# Substitutions in a nanobody designed against a RelE/StbE family toxin

The target was a RelE/StbE family mRNA interferase toxin from a type II toxin-antitoxin system of the Patescibacteria group.

Target sequence, possibly one domain of the protein: MLNIITDTKFKKSFKKKDKFVQNKTIERIRIFRKDPFNILLNNHSLEGEYKGKRSFNITGDYRIIFYYINEDTVCFIDIGTHSELYE

Starting nanobody (VHH): EVKLVESGGGLVQPGGSLRLSCAASGRPISDLNLGWYRQTPGKQRDLVAGIFDDGGKFYGDSVKGRFTISRDNTKNTVYLQMNSLKPEDTAVYYCAAKHDYSAYASVRSYWGQGTQVTVSS

Predicted starting complex, target first:
């Protein structure tokens, strides 16, 4: 399973999400750690200012931005909706 | 539009090796997240190993150190080298590819037909 490290910005953004989003996030992280290729995640590389980063889906329009530190460990940078992350 | 064809399965003794191939057509594999999954009767498909569009790799805990995923972009083919095979590795192995088609979050997943791997003395 993948090891997760979180950035300070991710922690702050996560705390601001309502309980429903937080609970869905925990569920999706559990899936991600075991199978980062799971179709529900839509795990894909990003362009532009997030070039070199990836994202996966949580629920609705919410997603996590992350990158691989190594084959076994990822860093979560931020969580939010499309507009929250890319504006 | 992505078609996947697996090959290389068969019967092998414990401790033996096999190399699976997954030939893709329709899109360059450098645009896809590709993975090998395996399934035994009565169980869900489990991720064995995967390679992302950016070349990053992932291995399931039970195969790490024994299996190696690789790709050849010029042949549009993904490989799974399976070493030190155990009876527990007996399963149907499927190649799968995933691509995001739009900002509407329309996601497609493509599967091959599967190839049987049997590890038995």
């Amino acid at each position: 399973m993948l090891n997760i490290i979180t950035d300070t910005k991710f922690k702050k953004s996560f705390k601001k999400k309502d309980k429903f989003v937080q609970n869905k996030t925990i569920e999706r992280i559990r899936i991600f750690r075991k199978d980062p290729f799971n179709i529900l995640l839509n795990n894909h590389s990003l362009e532009g200012e997030y070039k070199g980063k990836r994202s996966f889906n949580i629920t609705g329009d919410y997603r996590i931005i992350f990158y691989y530190i190594n084959e076994d460990t990822v860093c979560f940078i931020d969580i939010g909706t499309h507009s929250e992350l890319y504006e | 539009e992505v078609k996947l064809v697996e090959s290389g399965g068969g019967l092998v003794q414990p401790g033996g090796s096999l190399r699976l191939s997954c030939a893709a057509s329709g899109r360059p594999i450098s645009d896809l997240n590709l993975g090998w999954y395996r399934q035994t009767p009565g169980k869900q498909r489990d991720l064995v190993a995967g390679i992302f569009d950016d070349g990053g790799k992932f291995y399931g805990d039970s195969v790490k150190g024994r299996f190696t995923i690789s790709r050849d972009n010029t042949k549009n083919t993904v490989y799974l080298q399976m070493n030190s095979l155990k009876p527990e590795d007996t399963a149907v192995y499927y190649c799968a590819a995933k691509h995001d088609y739009s900002a509407y979050a329309s996601v497609r997943s493509y599967w091959g037909q599967g190839t049987q791997v049997t590890v038995s003395s």

Numbering is sequential along each chain and follows no antibody scheme. The site consisted mostly of target loops, where nonpolar P36, F37 and I39 lay among polar D35 and N42 through S45, with R54 and Y68 contributed by strands. Every structure and binding outcome described here was computed, not measured.

## Candidate 1: Y101S

Binder Y101, in CDR3, had no persistent contact with the target. Relative to the starting design, Y101S was predicted to be neutral for binding and was not kept. The serine grazed target N42 and H44. Binder F58 reached target K34 and binder D100 hydrogen-bonded to target S45, without evident benefit.

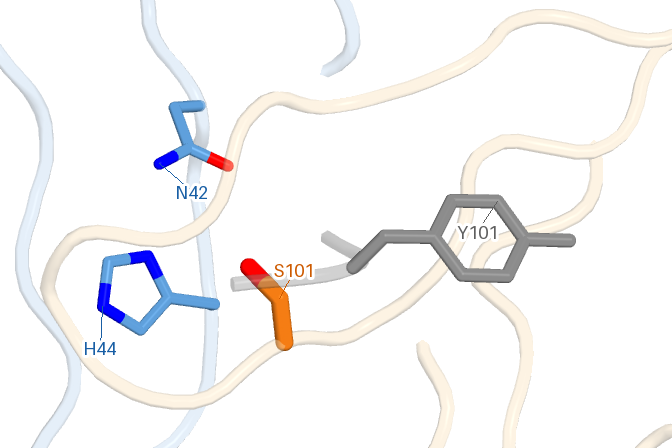
Y101S, with the old binder overlaid on the new pose: old side chain gray, new one orange, target N42 and H44 blue. The close-ups each come from a single predicted structure, whose polar contacts are dashed; some don't hold up in repeat predictions, and the text doesn't count them.

## Candidate 2: Y104P + V107L

In CDR3, binder Y104 made no lasting target contact, while V107 rested against target I39 and N42. The predicted outcome of Y104P + V107L for target engagement was an improvement, making this the best design so far. Leucine kept valine's partners, and proline stayed off the target. A larger nonpolar surface or a stiffer loop may have helped, but the pair left these possibilities unseparated.

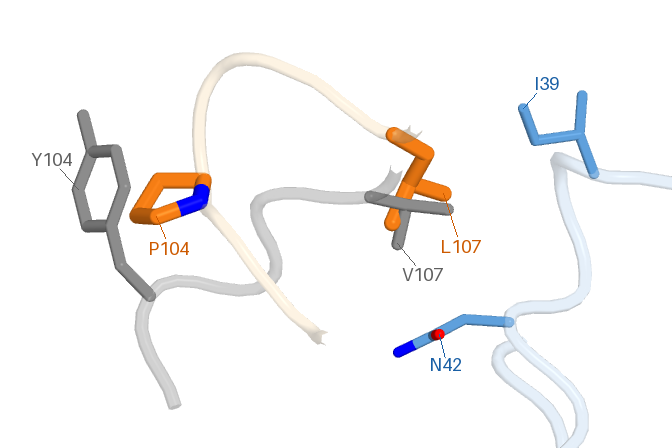
Y104P + V107L with target I39 and N42.

## Candidate 3: D100S

Binder D100, in CDR3, had no stable target partner. No effect on affinity was predicted for D100S, and aspartate stayed. The serine brushed target H44 and S45, while binder K98 and S102 settled against target I39 and H44, respectively. The carboxylate apparently contributed little in this design.

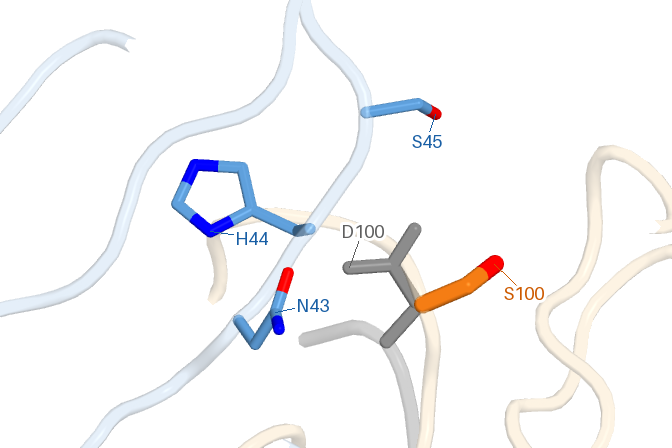
D100S with target N43, H44 and S45.

## Candidate 4: L107W

Binder L107, in CDR3, lay against target I39 and N42. Relative to the best design so far, L107W was predicted to be detrimental to binding and was dropped. Tryptophan kept both contacts and added a hydrogen bond to target N42, but binder D53 lost its bond to target S45. The bulky ring may have shifted the fit elsewhere.

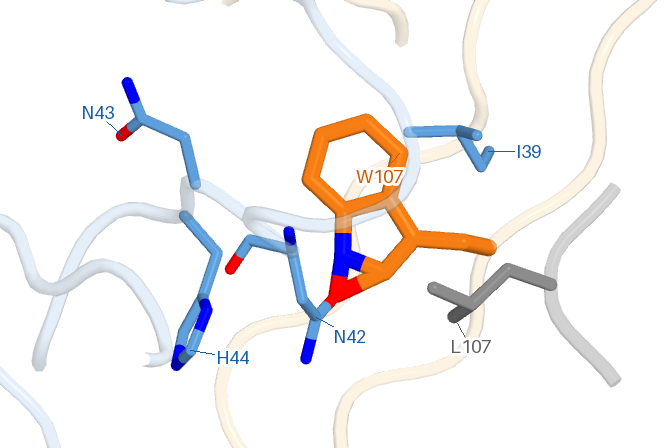
L107W with target I39, N42, N43 and H44.

## Candidate 5: L34V

Binder L34, in CDR1, only skimmed target F37. The computed outcome of L34V for engagement was no change, so leucine remained. Valine was similarly peripheral, suggesting that neither side chain mattered much to the interface. New contacts from binder K98 to target I39 and binder D100 to target S45 brought no net gain.

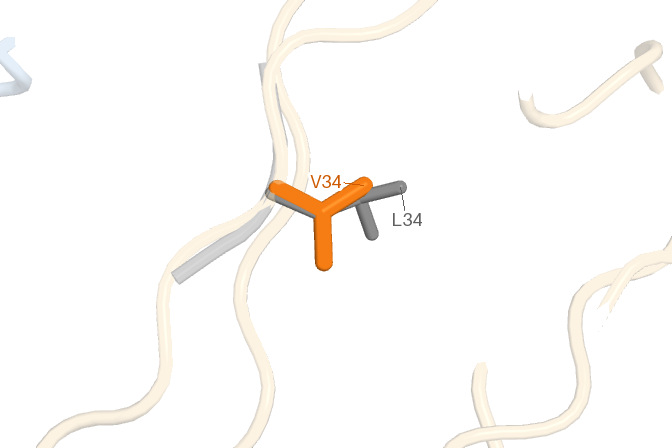
L34V, with no target residue near enough to draw.

## Candidate 6: K57D + R108D

Binder K57, in CDR2, lightly touched target Y68 and E71, and binder R108, in CDR3, grazed target I39. The predicted effect of K57D + R108D on affinity was strongly detrimental, and both were discarded. The binder could no longer be placed reliably. Repulsion between binder D57 and target E71 was plausible, but either charge reversal could have been responsible.

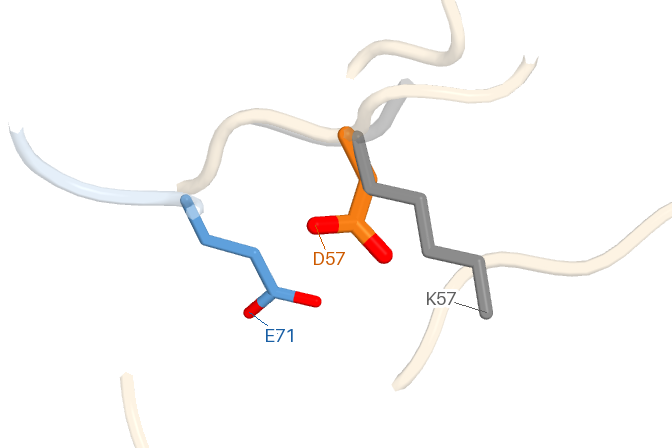
K57D near target E71, with the variant overlaid on the earlier design's pose.

## Candidate 7: G50L

Binder G50, in CDR2, made marginal contact with target F37. Compared with the best design so far, G50L was predicted to be highly detrimental to binding and was rejected. No dependable complex emerged. Lacking a side chain, glycine probably left room for the target's F37 ring that leucine would have filled.

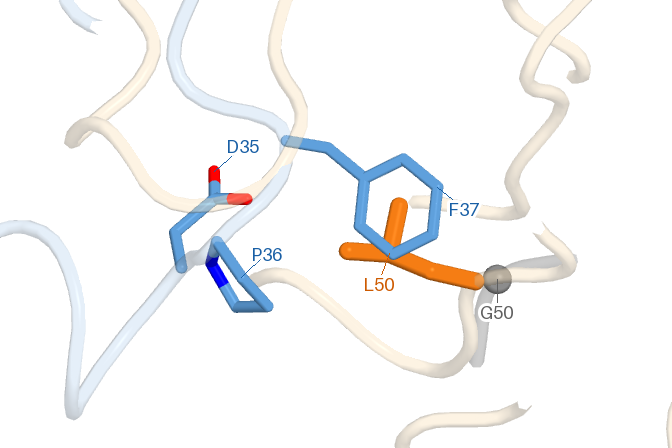
G50L overlaid on the earlier design's pose, with target D35, P36 and F37.

## Candidate 8: F52Y

Binder F52, in CDR2, nestled among target P36, F37, N43, R54 and Y68. The predicted outcome of F52Y for engagement was a large improvement, and it was carried forward.

Tyrosine still lay against target F37, R54 and Y68 and now hydrogen-bonded to N43 and Y68. Its hydroxyl likely satisfied the polar rim of this partly aromatic patch. Nearby contacts also rearranged: binder K98 engaged target I39 and the N43 backbone, and binder D100 bonded to the target's S45 backbone. Binder N33 lost its bond to target N43, and binder D53 its links to target S45 and R54.

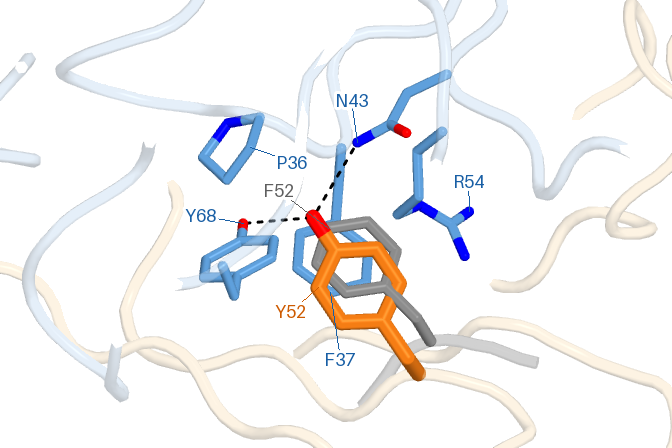
F52Y with target P36, F37, N43, R54 and Y68.

## Candidate 9: F58R

Binder F58, in CDR2, covered target L2, K34 and P36. The expected effect of F58R on affinity was severely detrimental, so phenylalanine stayed. Arginine retained target P36 but traded L2 and K34 for F37, Y68 and E71. A flexible, charged side chain was probably a poor replacement for a ring on this largely nonpolar surface.

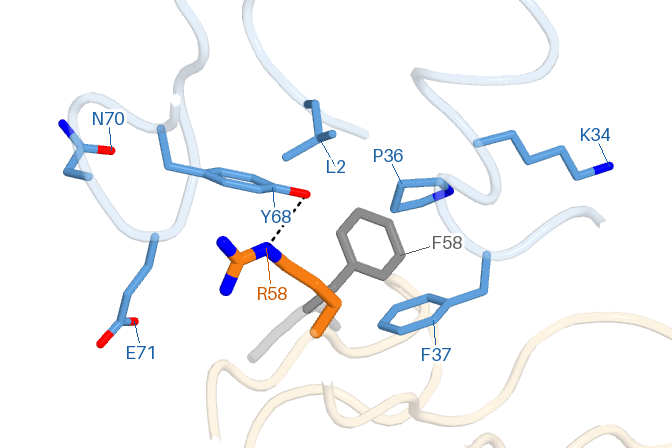
F58R with target L2, K34, P36, F37, Y68 and E71.

## Candidate 10: D100S

Binder D100 in CDR3 now leaned on target H44, hydrogen-bonded to the S45 backbone and side chain, and formed a salt bridge with R54. Against the best design so far, D100S was predicted to harm binding and was not kept. Serine held only a backbone-to-backbone bond with target S45, and contacts regained by binder N33, Y52 and D53 did not compensate. Unlike in candidate 3, the carboxylate had partners to lose, which likely explained the difference.

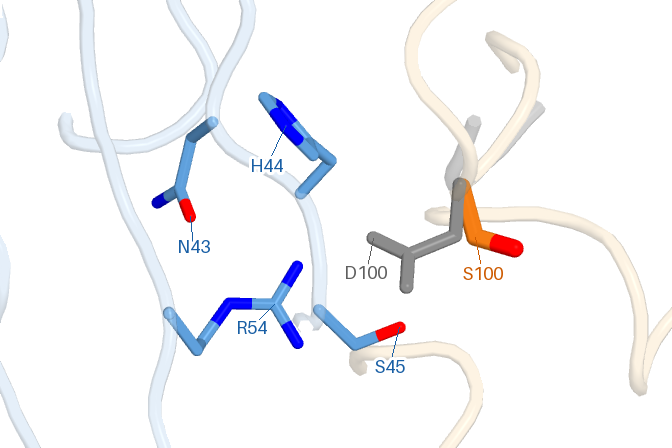
D100S with target N43, H44, S45 and R54.

## Candidate 11: Y101S

Binder Y101 in CDR3 now brushed target N42 and H44. The computed outcome of Y101S for engagement was an improvement, and it joined the best design so far. Serine touched the same residues just as lightly. Binder K98 moved its hydrogen bond from the target's N43 backbone to N42, and binder D100 settled onto target S45. Removing the ring may have let these neighbors seat better, a benefit not seen in the starting design.

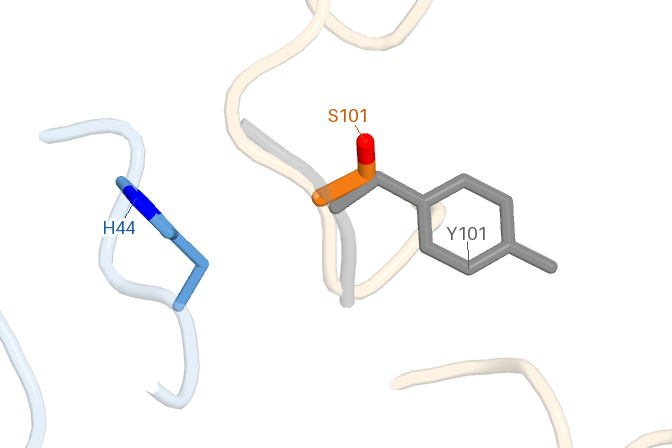
Y101S with target H44.

## Candidate 12: K98I

Binder K98, in CDR3, lay along target I39 and N42 and hydrogen-bonded to the latter. The predicted effect of K98I on affinity was strongly detrimental, and lysine was retained. Isoleucine contacted only target I39, which binder L107 also reached, and binder D100 loosened from target S45. Lysine probably suited the spot by combining a long nonpolar stem with a hydrogen-bonding tip.

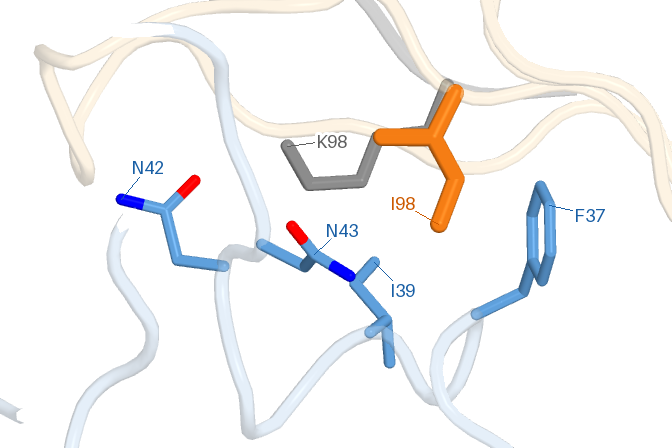
K98I with target F37, I39, N42 and N43.

## Candidate 13: D100A

Binder D100 in CDR3 sat against target H44 and S45, with hydrogen bonds to S45 and a salt bridge to R54. Relative to the best design so far, D100A was predicted to weaken binding and was dropped. Alanine merely grazed target H44 and S45. As with serine in candidate 10, the side chain seemed unable to bridge target S45 and R54.

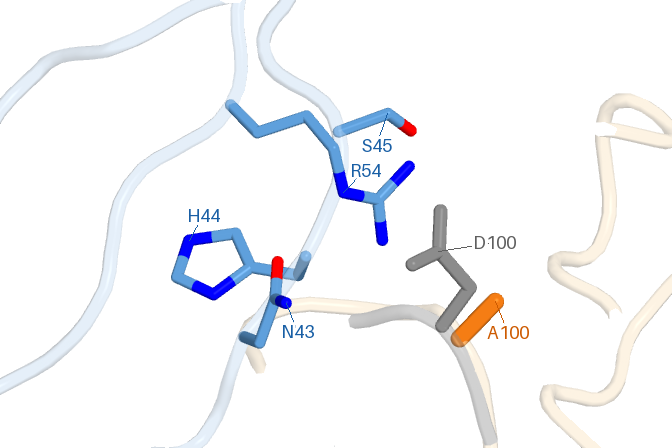
D100A with target N43, H44, S45 and R54.

## Candidate 14: D54E

Binder D54, in CDR2, had initially paired with target R54 but by now lacked a consistent contact. The predicted outcome of D54E for engagement was no change, and it was not adopted. The longer glutamate restored the salt bridge, and binder F58 regained target K34. The cost of ordering and desolvating a flexible side chain may have offset the attraction.

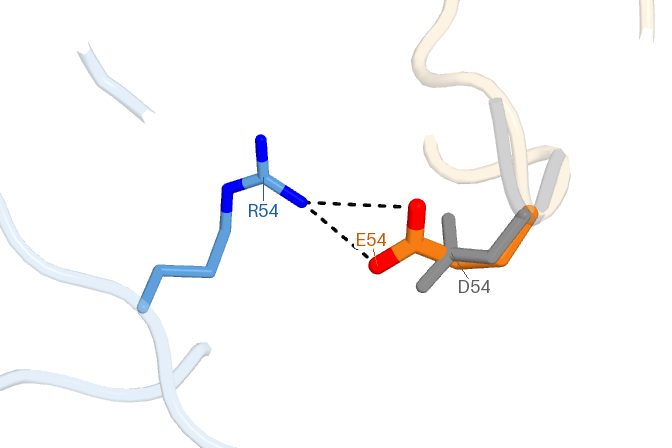
Binder D54E with target R54.

## Candidate 15: D53W + R108M

Binder D53, in CDR2, skimmed target S45 and R54, and binder R108, in CDR3, lightly touched target I39. The computed effect of D53W + R108M on affinity was severely detrimental, and neither was kept. No reliable bound arrangement was available to explain it. Tryptophan may have crowded the site, but this pair, like candidate 6, also removed binder R108, so the cause stayed unresolved.

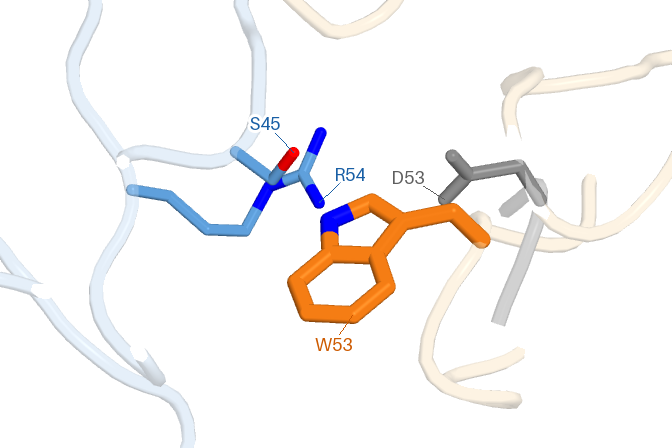
D53W with target S45 and R54.

## Candidate 16: G50L

Binder G50 in CDR2 still sat just within reach of target F37. Relative to the best design so far, G50L was predicted to be highly detrimental to binding, and glycine remained. The binder again had no trustworthy placement. The same result in two backgrounds supported the inference that this position lacked room for leucine.

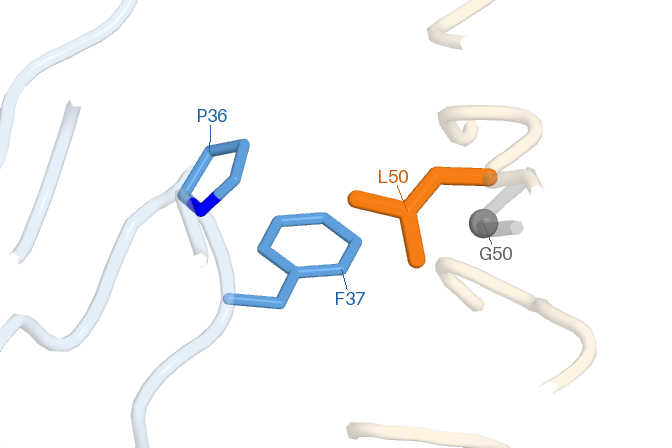
G50L with target P36 and F37.

## Candidate 17: L107V

Binder L107 in CDR3 now rested on target N42. The predicted outcome of reverting it with L107V was no change in engagement, so leucine stayed. Valine only brushed target I39 and N42, and binder D100 eased away from target S45. This hinted that Y104P had mattered in candidate 2, although the background had since changed and proline was never tested alone.

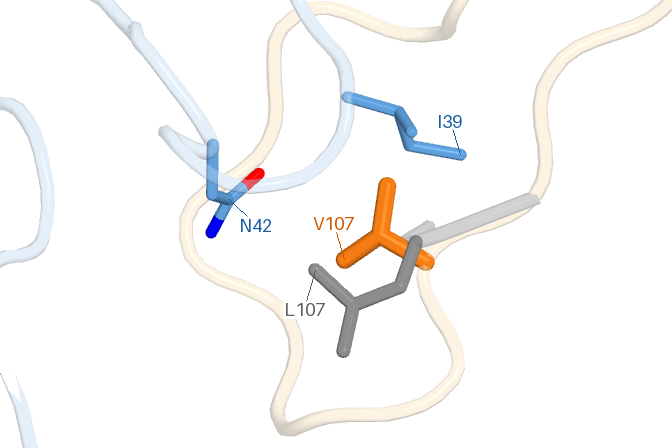
L107V with target I39 and N42.

## Candidate 18: D100N

Binder D100 in CDR3 still contacted target H44, hydrogen-bonded to S45 and paired its charge with R54. No effect on affinity was expected from D100N, and aspartate was retained. Asparagine preserved the H44 contact and S45 hydrogen bonds and replaced the salt bridge with a hydrogen bond. The binder's S101 backbone also bonded to target N42. Reach and hydrogen bonding thus appeared more important here than charge.

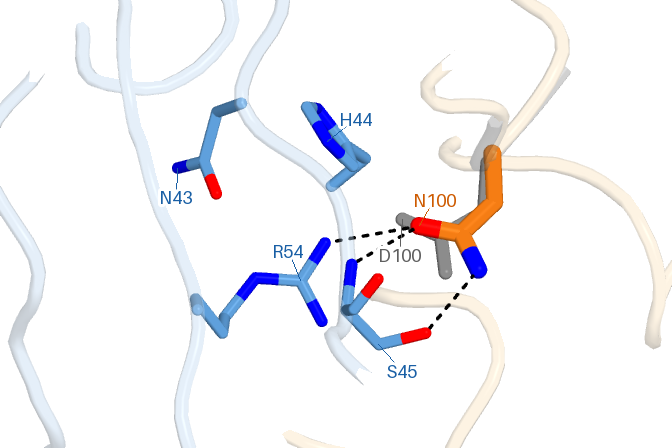
D100N with target N43, H44, S45 and R54.

## Candidate 19: S102K

Binder S102, in CDR3, sat against target H44. Compared with the best design so far, S102K was predicted to be neutral for binding and was not carried forward. Lysine kept that contact and added none, so its charged end probably faced solvent.

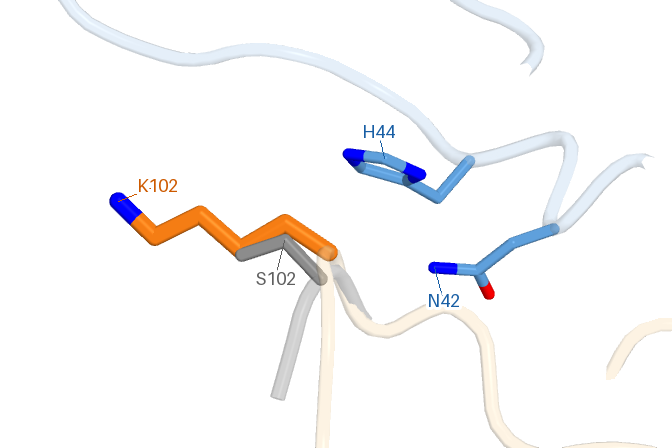
S102K with target N42 and H44.

## The final design

Candidate 11 was the best overall. It carried F52Y + Y101S + Y104P + V107L, had a confidently modelled interface, and was predicted to bind far better than the starting nanobody.

Final sequence: EVKLVESGGGLVQPGGSLRLSCAASGRPISDLNLGWYRQTPGKQRDLVAGIYDDGGKFYGDSVKGRFTISRDNTKNTVYLQMNSLKPEDTAVYYCAAKHDSSAPASLRSYWGQGTQVTVSS

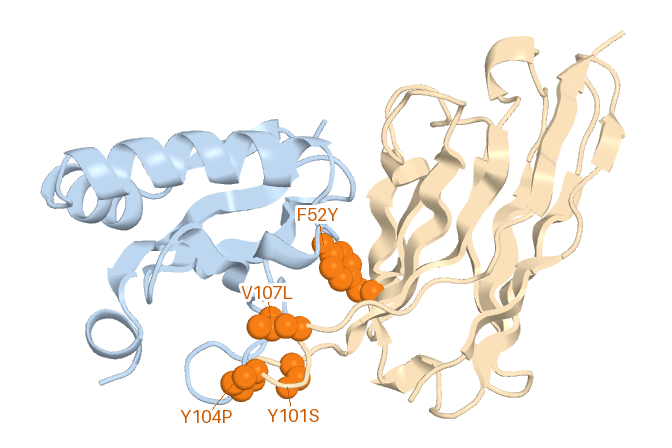
The final complex, with the target pale blue, the binder pale orange and side chains differing from the start as orange spheres.

## What this target wanted from a binder

The predictions favored aromatic CDR2 side chains around target P36 and F37. Tyrosine at binder position 52 combined ring contacts with hydrogen bonds to target N43 and Y68, phenylalanine at 58 covered target L2 and P36, and glycine at 50 apparently left necessary space. Binder N33, Y37 and L47 bordered target D35 and F37, while binder D61 and K64 reached target M1 and D72. These supporting positions were never varied.

Along the target's polar loop, the predictions favored CDR3 side chains long enough to reach hydrogen-bond partners: lysine at 98 for target N42, and aspartate or asparagine at 100 for target S45 and R54. With those engaged, small serine was preferred to tyrosine at 101. Position 107 accepted leucine or valine, and 102 serine or lysine.

The predictions argued against leucine at binder position 50, tryptophan at 107, arginine at 58, isoleucine at 98, and shortening an engaged side chain at 100. Both pairs that removed binder R108 also fared badly, though its own role was never isolated. Adding a hydrogen bond or salt bridge was not always enough: the largest predicted gain came from adding hydrogen bonds while keeping an aromatic ring in place.